# Nanobody design against dynein light chain

Target, a eukaryotic dynein light chain: MNSESKPILKASDISDKLREEIFQITQQAISSNELERDMASTIKKQLDTQFGPTWHVIVGKNFGSYVTHEKGYFLYFYIGPLAFLVFKTA

Starting nanobody, numbered sequentially along the chain: QVQLVETGGGLVQAGGSLRLSCAASGNISSLNSMGWYRQAPGKQRELVAAIHISGNTYYADSVQGRFTISRDNAKNAVYLQMNSLTPEDTAVYFCNAVRVSRGDPSDAEKYWGQGTQVTVSS

In silico complex, binder last:
Amino acid sequence: MNSESKPILKASDISDKLREEIFQITQQAISSNELERDMASTIKKQLDTQFGPTWHVIVGKNFGSYVTHEKGYFLYFYIGPLAFLVFKTA
Amino acid sequence: QVQLVETGGGLVQAGGSLRLSCAASGNISSLNSMGWYRQAPGKQRELVAAIHISGNTYYADSVQGRFTISRDNAKNAVYLQMNSLTPEDTAVYFCNAVRVSRGDPSDAEKYWGQGTQVTVSS
Repeated sequence: MNSESKPILKASDISDKLREEIFQITQQAISSNELERDMASTIKKQLDTQFGPTWHVIVGKNFGSYVTHEKGYFLYFYIGPLAFLVFKTA
Repeated sequence: QVQLVETGGGLVQAGGSLRLSCAASGNISSLNSMGWYRQAPGKQRELVAAIHISGNTYYADSVQGRFTISRDNAKNAVYLQMNSLTPEDTAVYFCNAVRVSRGDPSDAEKYWGQGTQVTVSS
């Protein structure tokens, strides 16, 4: 996994500022972790701690998804072969 | 605006301990999270530890079990107790705070201290 790969945005309902924060957190998580589960855990914990609960993160190479999220807190993007689904609920 | 002032950095031998302190001043309402980042030469800046106003904490794997973050909400201060230090912990440590007004992360603002050097010699 190359953490230097540029994120490729697929879907969003989120401010530009928060999107960039999530991208930075995600790139660090990729550089620090080998397992997708550990990447997801790291991203979720950092978001909850820095911005407040409740965030959810799914990381994988191939998955379908359909979720309900708080308006303004949804981001779906790729870095390299990995997809990242990041969203907040109440 | 928010000003962050770090203290407690310095030189310490391996196996030793240091306690970093950071006090926030200025417009300190709604400081949701406080924490510590570090940057060693030639490395990316990394989040070391953070603590939410509710008490929830995050630690990087490299420091888990050795470092403890705590927060005094009344003083708007955060502390990092660093035990069992190794030369790999040598870095500039930056205090960080995140304001989240009205529970809205979209309006979050991040603030940074100027950094304090921690040097761990063998």

All structures and effects on binding described here came from computational prediction, not laboratory measurement.

## Step 1: D104F

In the binder's CDR3, D104 formed a hydrogen bond with Y73, in a loop of the target. The predicted read on D104F was probably no real difference in affinity, so the parent sequence stayed.

F104 only grazed Y73, but the binder's S106 gained hydrogen bonds and close contact with that tyrosine, which may have made up for the loss.

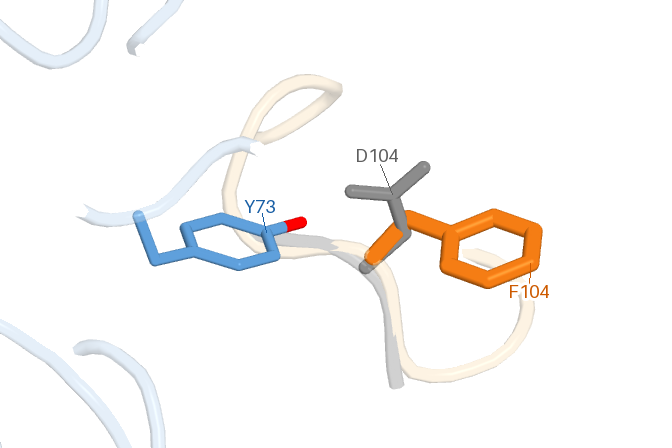
D104F beside target Y73, with the old side chain in gray, the new one in orange and the target in blue. Only one of the repeated predictions is pictured each time, with dashes for its possible hydrogen bonds; the description keeps to bonds found in a majority of the models.

## Step 2: A50E+Y58R+V100M

In CDR2, A50 brushed target T49, while Y58 lay against the helical residues K45, Q46 and T49 and hydrogen-bonded to Q46. In CDR3, V100 touched target F51. Relative to the parent sequence, A50E+Y58R+V100M was predicted to bind far worse and was dropped.

The variant could not be placed reliably on the target. Putting arginine near the target's positive K45 may have contributed, but no single change could be blamed.

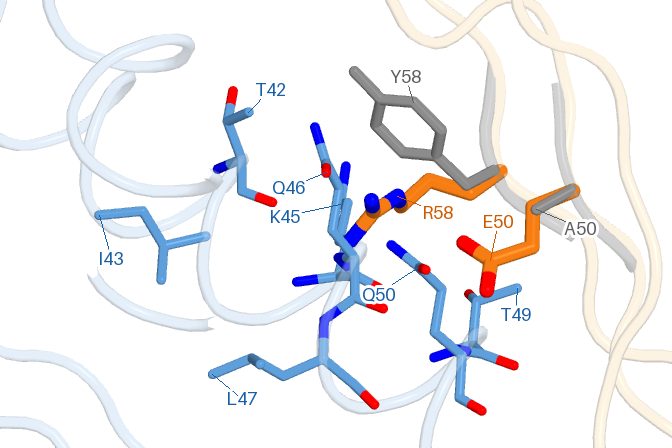
Y58R and A50E laid onto the earlier pose, near target residues including K45, Q46, T49 and Q50.

## Step 3: P105S

The binder's P105, in CDR3, nestled among target F51, W55, Y73 and K88. With P105S, predicted binding weakened, and proline was retained.

S105 held no consistent contact. The binder's D104 lost its hydrogen bond to Y73, although S106 moved against that residue. A small polar side chain probably could not cover this largely aromatic patch.

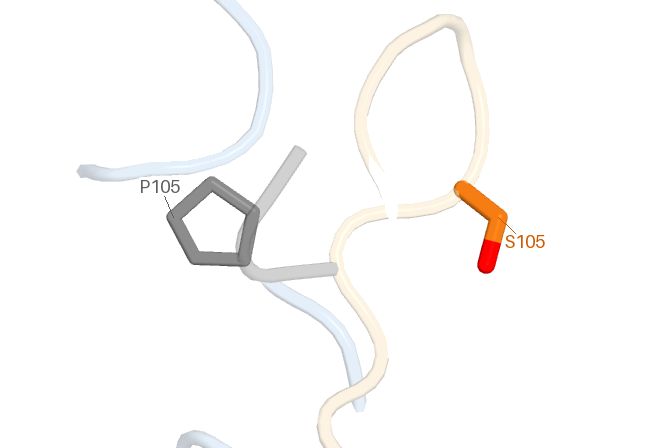
P105S with the old binder laid onto the new pose, and no target residue close enough to be drawn.

## Step 4: S106T

S106, in CDR3, lightly touched target S15, K17, L18, G72 and Y73. What S106T did to modelled binding was weaken it, so it was not kept.

T106 rested against S15. That contact did not explain the loss, but a branched side chain may have been awkward in this part of the loop.

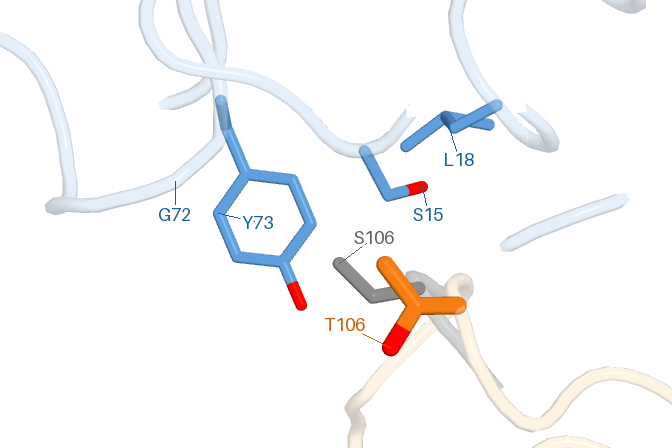
S106T among target S15, L18, G72 and Y73.

## Step 5: I51V

The binder's I51, in CDR2, made only marginal contact with target T49. With I51V in place, the binder plausibly bound about the same in the model, and the parent sequence stood.

V51 was just as peripheral, so removing a methyl group probably altered little that the target could feel.

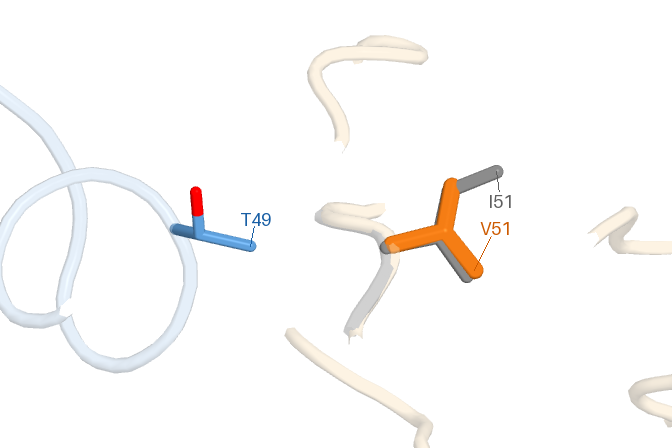
I51V near target T49.

## Step 6: P105D

This step returned to the CDR3 proline seated against target F51, W55, Y73 and K88. The predicted effect of P105D was much weaker binding, and it was discarded.

No dependable arrangement of the complex emerged. Burying a carboxylate among aromatic rings is costly, and the target's nearby K88 apparently did not compensate. Like serine, aspartate suggested that this site favored a nonpolar residue.

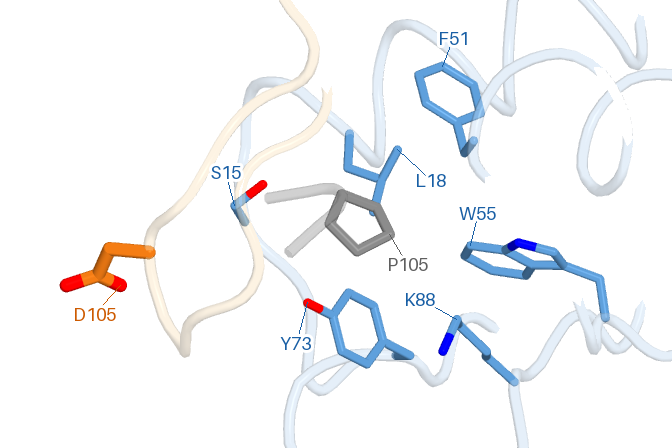
P105D laid onto the earlier pose, among target S15, L18, F51, W55, Y73 and K88.

## Step 7: Y58Q

Y58, in CDR2, covered target K45, Q46 and T49 and hydrogen-bonded to Q46. The model's read on Y58Q was a large loss in affinity, so tyrosine stayed.

The binding geometry became uncertain. Glutamine can form hydrogen bonds but lacks a broad ring, so the flat surface against the helix was probably what mattered.

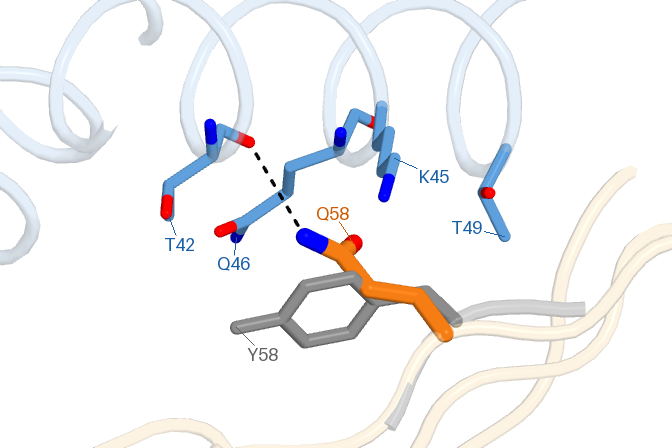
Y58Q beside target T42, K45, Q46 and T49.

## Step 8: D104S+S106A+K110D

Within CDR3, D104 hydrogen-bonded to target Y73, and S106 skimmed Y73 and its neighbors. K110 formed a salt bridge with target E21 and a hydrogen bond with Q50. Compared with the parent sequence, D104S+S106A+K110D was expected to bind far worse and was set aside.

The prediction offered no trustworthy placement. Aspartate facing E21 could have turned attraction into repulsion, though its effect was not separated from the other changes.

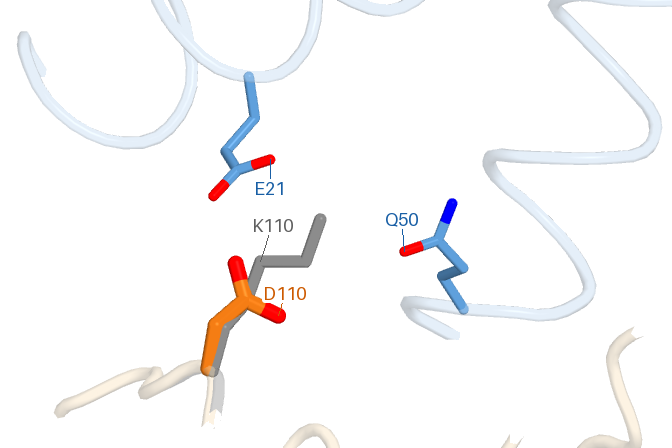
K110D laid onto the earlier pose, near target E21 and Q50.

## Step 9: A50H

The binder's A50, in CDR2, only just reached target T49. With A50H, computed binding held about steady, and the parent sequence was unchanged.

H50 leaned against target Q50. There seemed to be room for a larger side chain, but filling it brought no clear benefit.

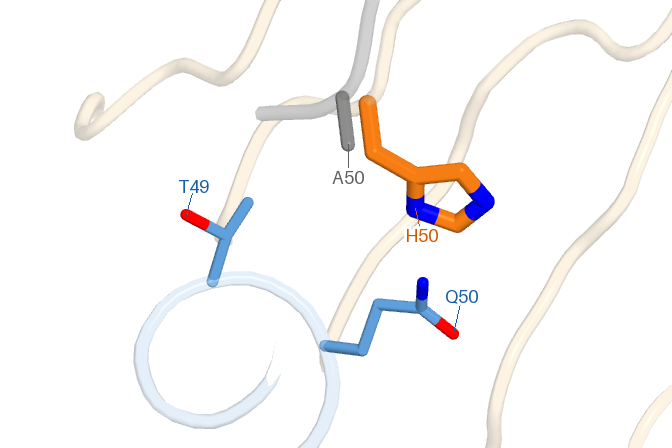
A50H beside target T49 and Q50.

## Step 10: Y58F

The ring of binder Y58 rested on target K45, Q46 and T49, and the residue also hydrogen-bonded to Q46. Y58F strengthened predicted binding, and this variant became the parent sequence.

F58 kept the ring contacts and also reached target T42. The hydrogen bond to Q46 disappeared, as did those from binder S33 to the T49 backbone and from K110 to Q50. Together with Y58Q, this suggested that the ring was valuable and the hydroxyl dispensable.

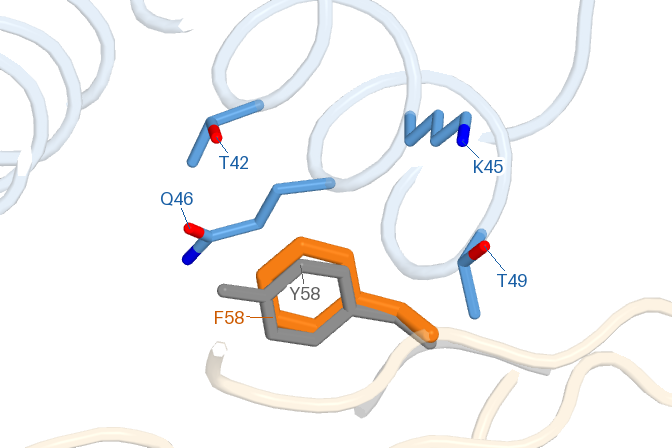
Y58F against target T42, K45, Q46 and T49.

## Step 11: A50T

In the new parent sequence, CDR2 residue A50 lay at the fringe of target T49 and Q50. With A50T in place, the binder was predicted to bind much worse, and alanine remained.

T50 hydrogen-bonded to T49, while the binder's K110 regained its bond to Q50 and closer contact with E21. These gains did not explain the result. Size alone was an unlikely cause, since histidine had been tolerated earlier.

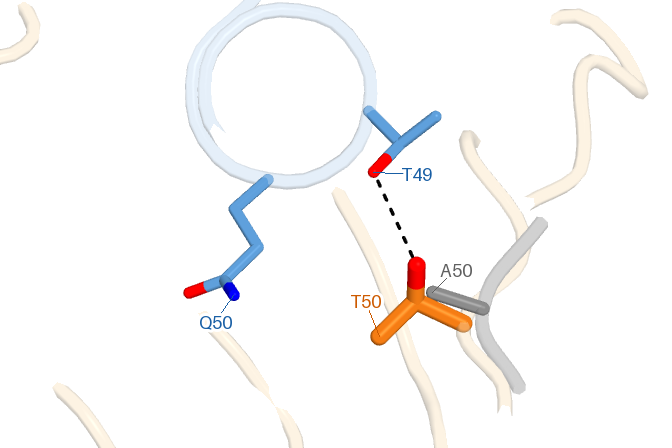
A50T beside target T49 and Q50.

## Step 12: S106F

S106, in CDR3, sat loosely beside target S15, K17, L18 and Y73. The expected effect of S106F was far weaker binding, so it was not adopted.

F106 merely brushed S15, while binder D104 lost its hydrogen bond to Y73 and P105 lost contact with F51. The ring may have displaced the loop. As with threonine, enlarging this serine appeared unfavorable.

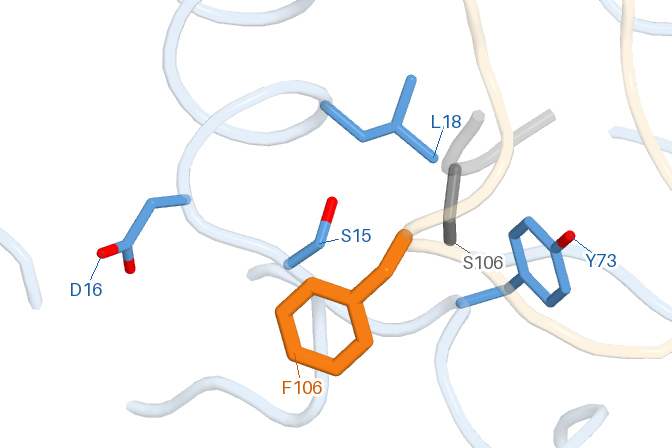
S106F near target S15, D16, L18 and Y73.

## Step 13: F58N

The binder's F58, in CDR2, spanned target T42, K45, Q46 and T49. The predicted read on F58N was a loss in affinity, and phenylalanine stayed.

N58 reached only K45 and T49. New contacts elsewhere, including a hydrogen bond from framework Y37 to target Q46, did not compensate. Again, an amide seemed a poor substitute for an aromatic ring.

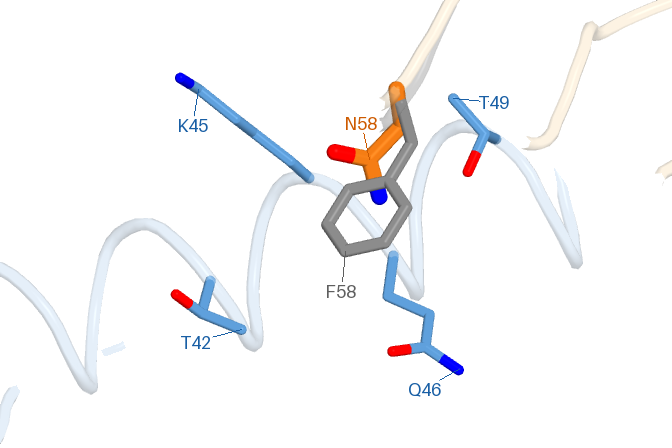
F58N beside target T42, K45, Q46 and T49.

## Step 14: A108F

A108, in CDR3, touched target F51 and hydrogen-bonded through its backbone to K17. Relative to the parent sequence, A108F was predicted to bind better, and it was carried forward alongside Y58F.

F108 preserved both interactions and added contact with K17, L18 and E21. Its ring probably filled space that alanine had left open between two target helices. Even lysine and glutamate offer nonpolar carbon chains on which a ring can rest.

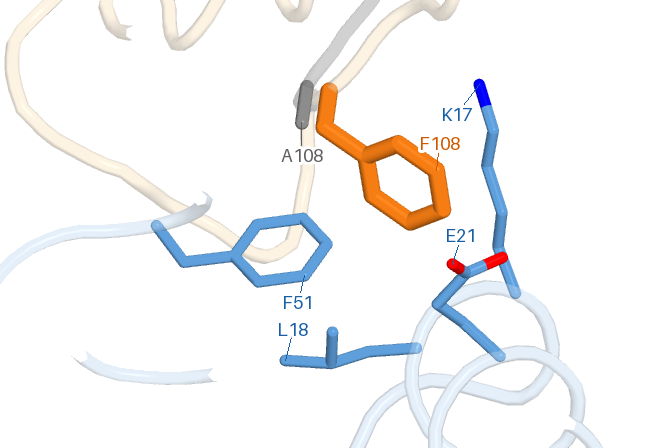
A108F among target K17, L18, E21 and F51.

## Step 15: N32R+I51L+N56Y

In CDR1, N32 hydrogen-bonded to the backbone of target Q50. In CDR2, I51 and N56 each grazed T49. With N32R+I51L+N56Y, modelled binding weakened, and none of these changes was kept.

R32 found no stable partner, L51 stayed peripheral, and Y56 met target D48 and P53. Losing the N32 hydrogen bond may have outweighed the added contacts, but the changes were not tried separately.

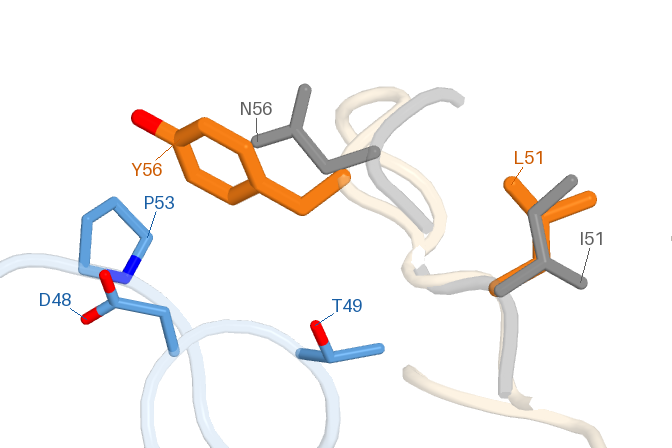
N56Y and I51L near target D48, T49 and P53.

## Step 16: V100I+P105V+K110F

In CDR3, V100 touched target F51, P105 touched F51 and Y73, and K110 formed a salt bridge with E21. Together, V100I+P105V+K110F strengthened predicted binding, and the variant became the parent sequence.

I100 remained against F51. V105 contacted L18, F51 and Y73 and made a backbone hydrogen bond to Y73, while binder D104 lost its own. F110 gave up the salt bridge and lay against E21 and F51. Elsewhere, binder S33 gained a hydrogen bond to the Q50 backbone, and framework L47 met Q50. Fuller nonpolar coverage of F51 was a plausible reason for the gain, though no single change could be credited.

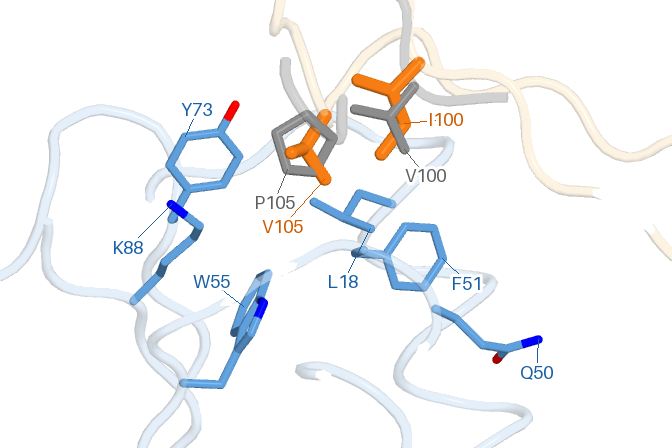
P105V and V100I near target L18, Q50, F51, W55, Y73 and K88.

## The resulting design

The best design carried Y58F+V100I+P105V+A108F+K110F. It was predicted to bind far better than the starting nanobody, with a confidently modelled interface.

Its sequence: QVQLVETGGGLVQAGGSLRLSCAASGNISSLNSMGWYRQAPGKQRELVAAIHISGNTFYADSVQGRFTISRDNAKNAVYLQMNSLTPEDTAVYFCNAVRISRGDVSDFEFYWGQGTQVTVSS

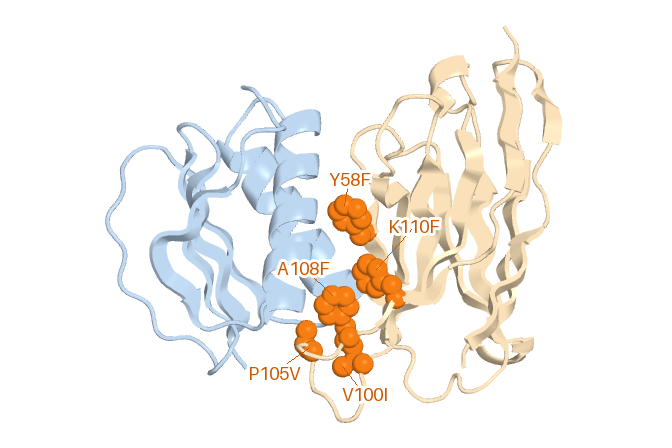
The final complex, with the target in pale blue, the binder in pale orange and the side chains that differ from the start as orange spheres.

## What this target wanted from a binder

The predictions favored a nonpolar CDR3 cluster around target F51, formed by V98, I100, V105, F108 and F110. Within it, an aromatic ring at 108 helped on its own, while the evidence for I100, V105 and F110 was collective. In CDR2, they favored a ring at 58, preferably phenylalanine, against target T42, K45, Q46 and T49.

Polar anchors accompanied these surfaces. Binder N32, S33 and Y37 hydrogen-bonded to target Q50, and the backbone at 105 and 108 bonded to Y73 and K17, respectively. Binder L47 added contact with Q46 and Q50, and H52 with T49. The D104 hydrogen bond and the K110 salt bridge appeared replaceable.

The predictions disfavored amides at binder position 58, serine or aspartate at 105, enlargement of S106, and threonine at 50. Overall, they favored nonpolar side chains that fitted the target's surface, whereas an extra hydrogen bond did not guarantee a gain.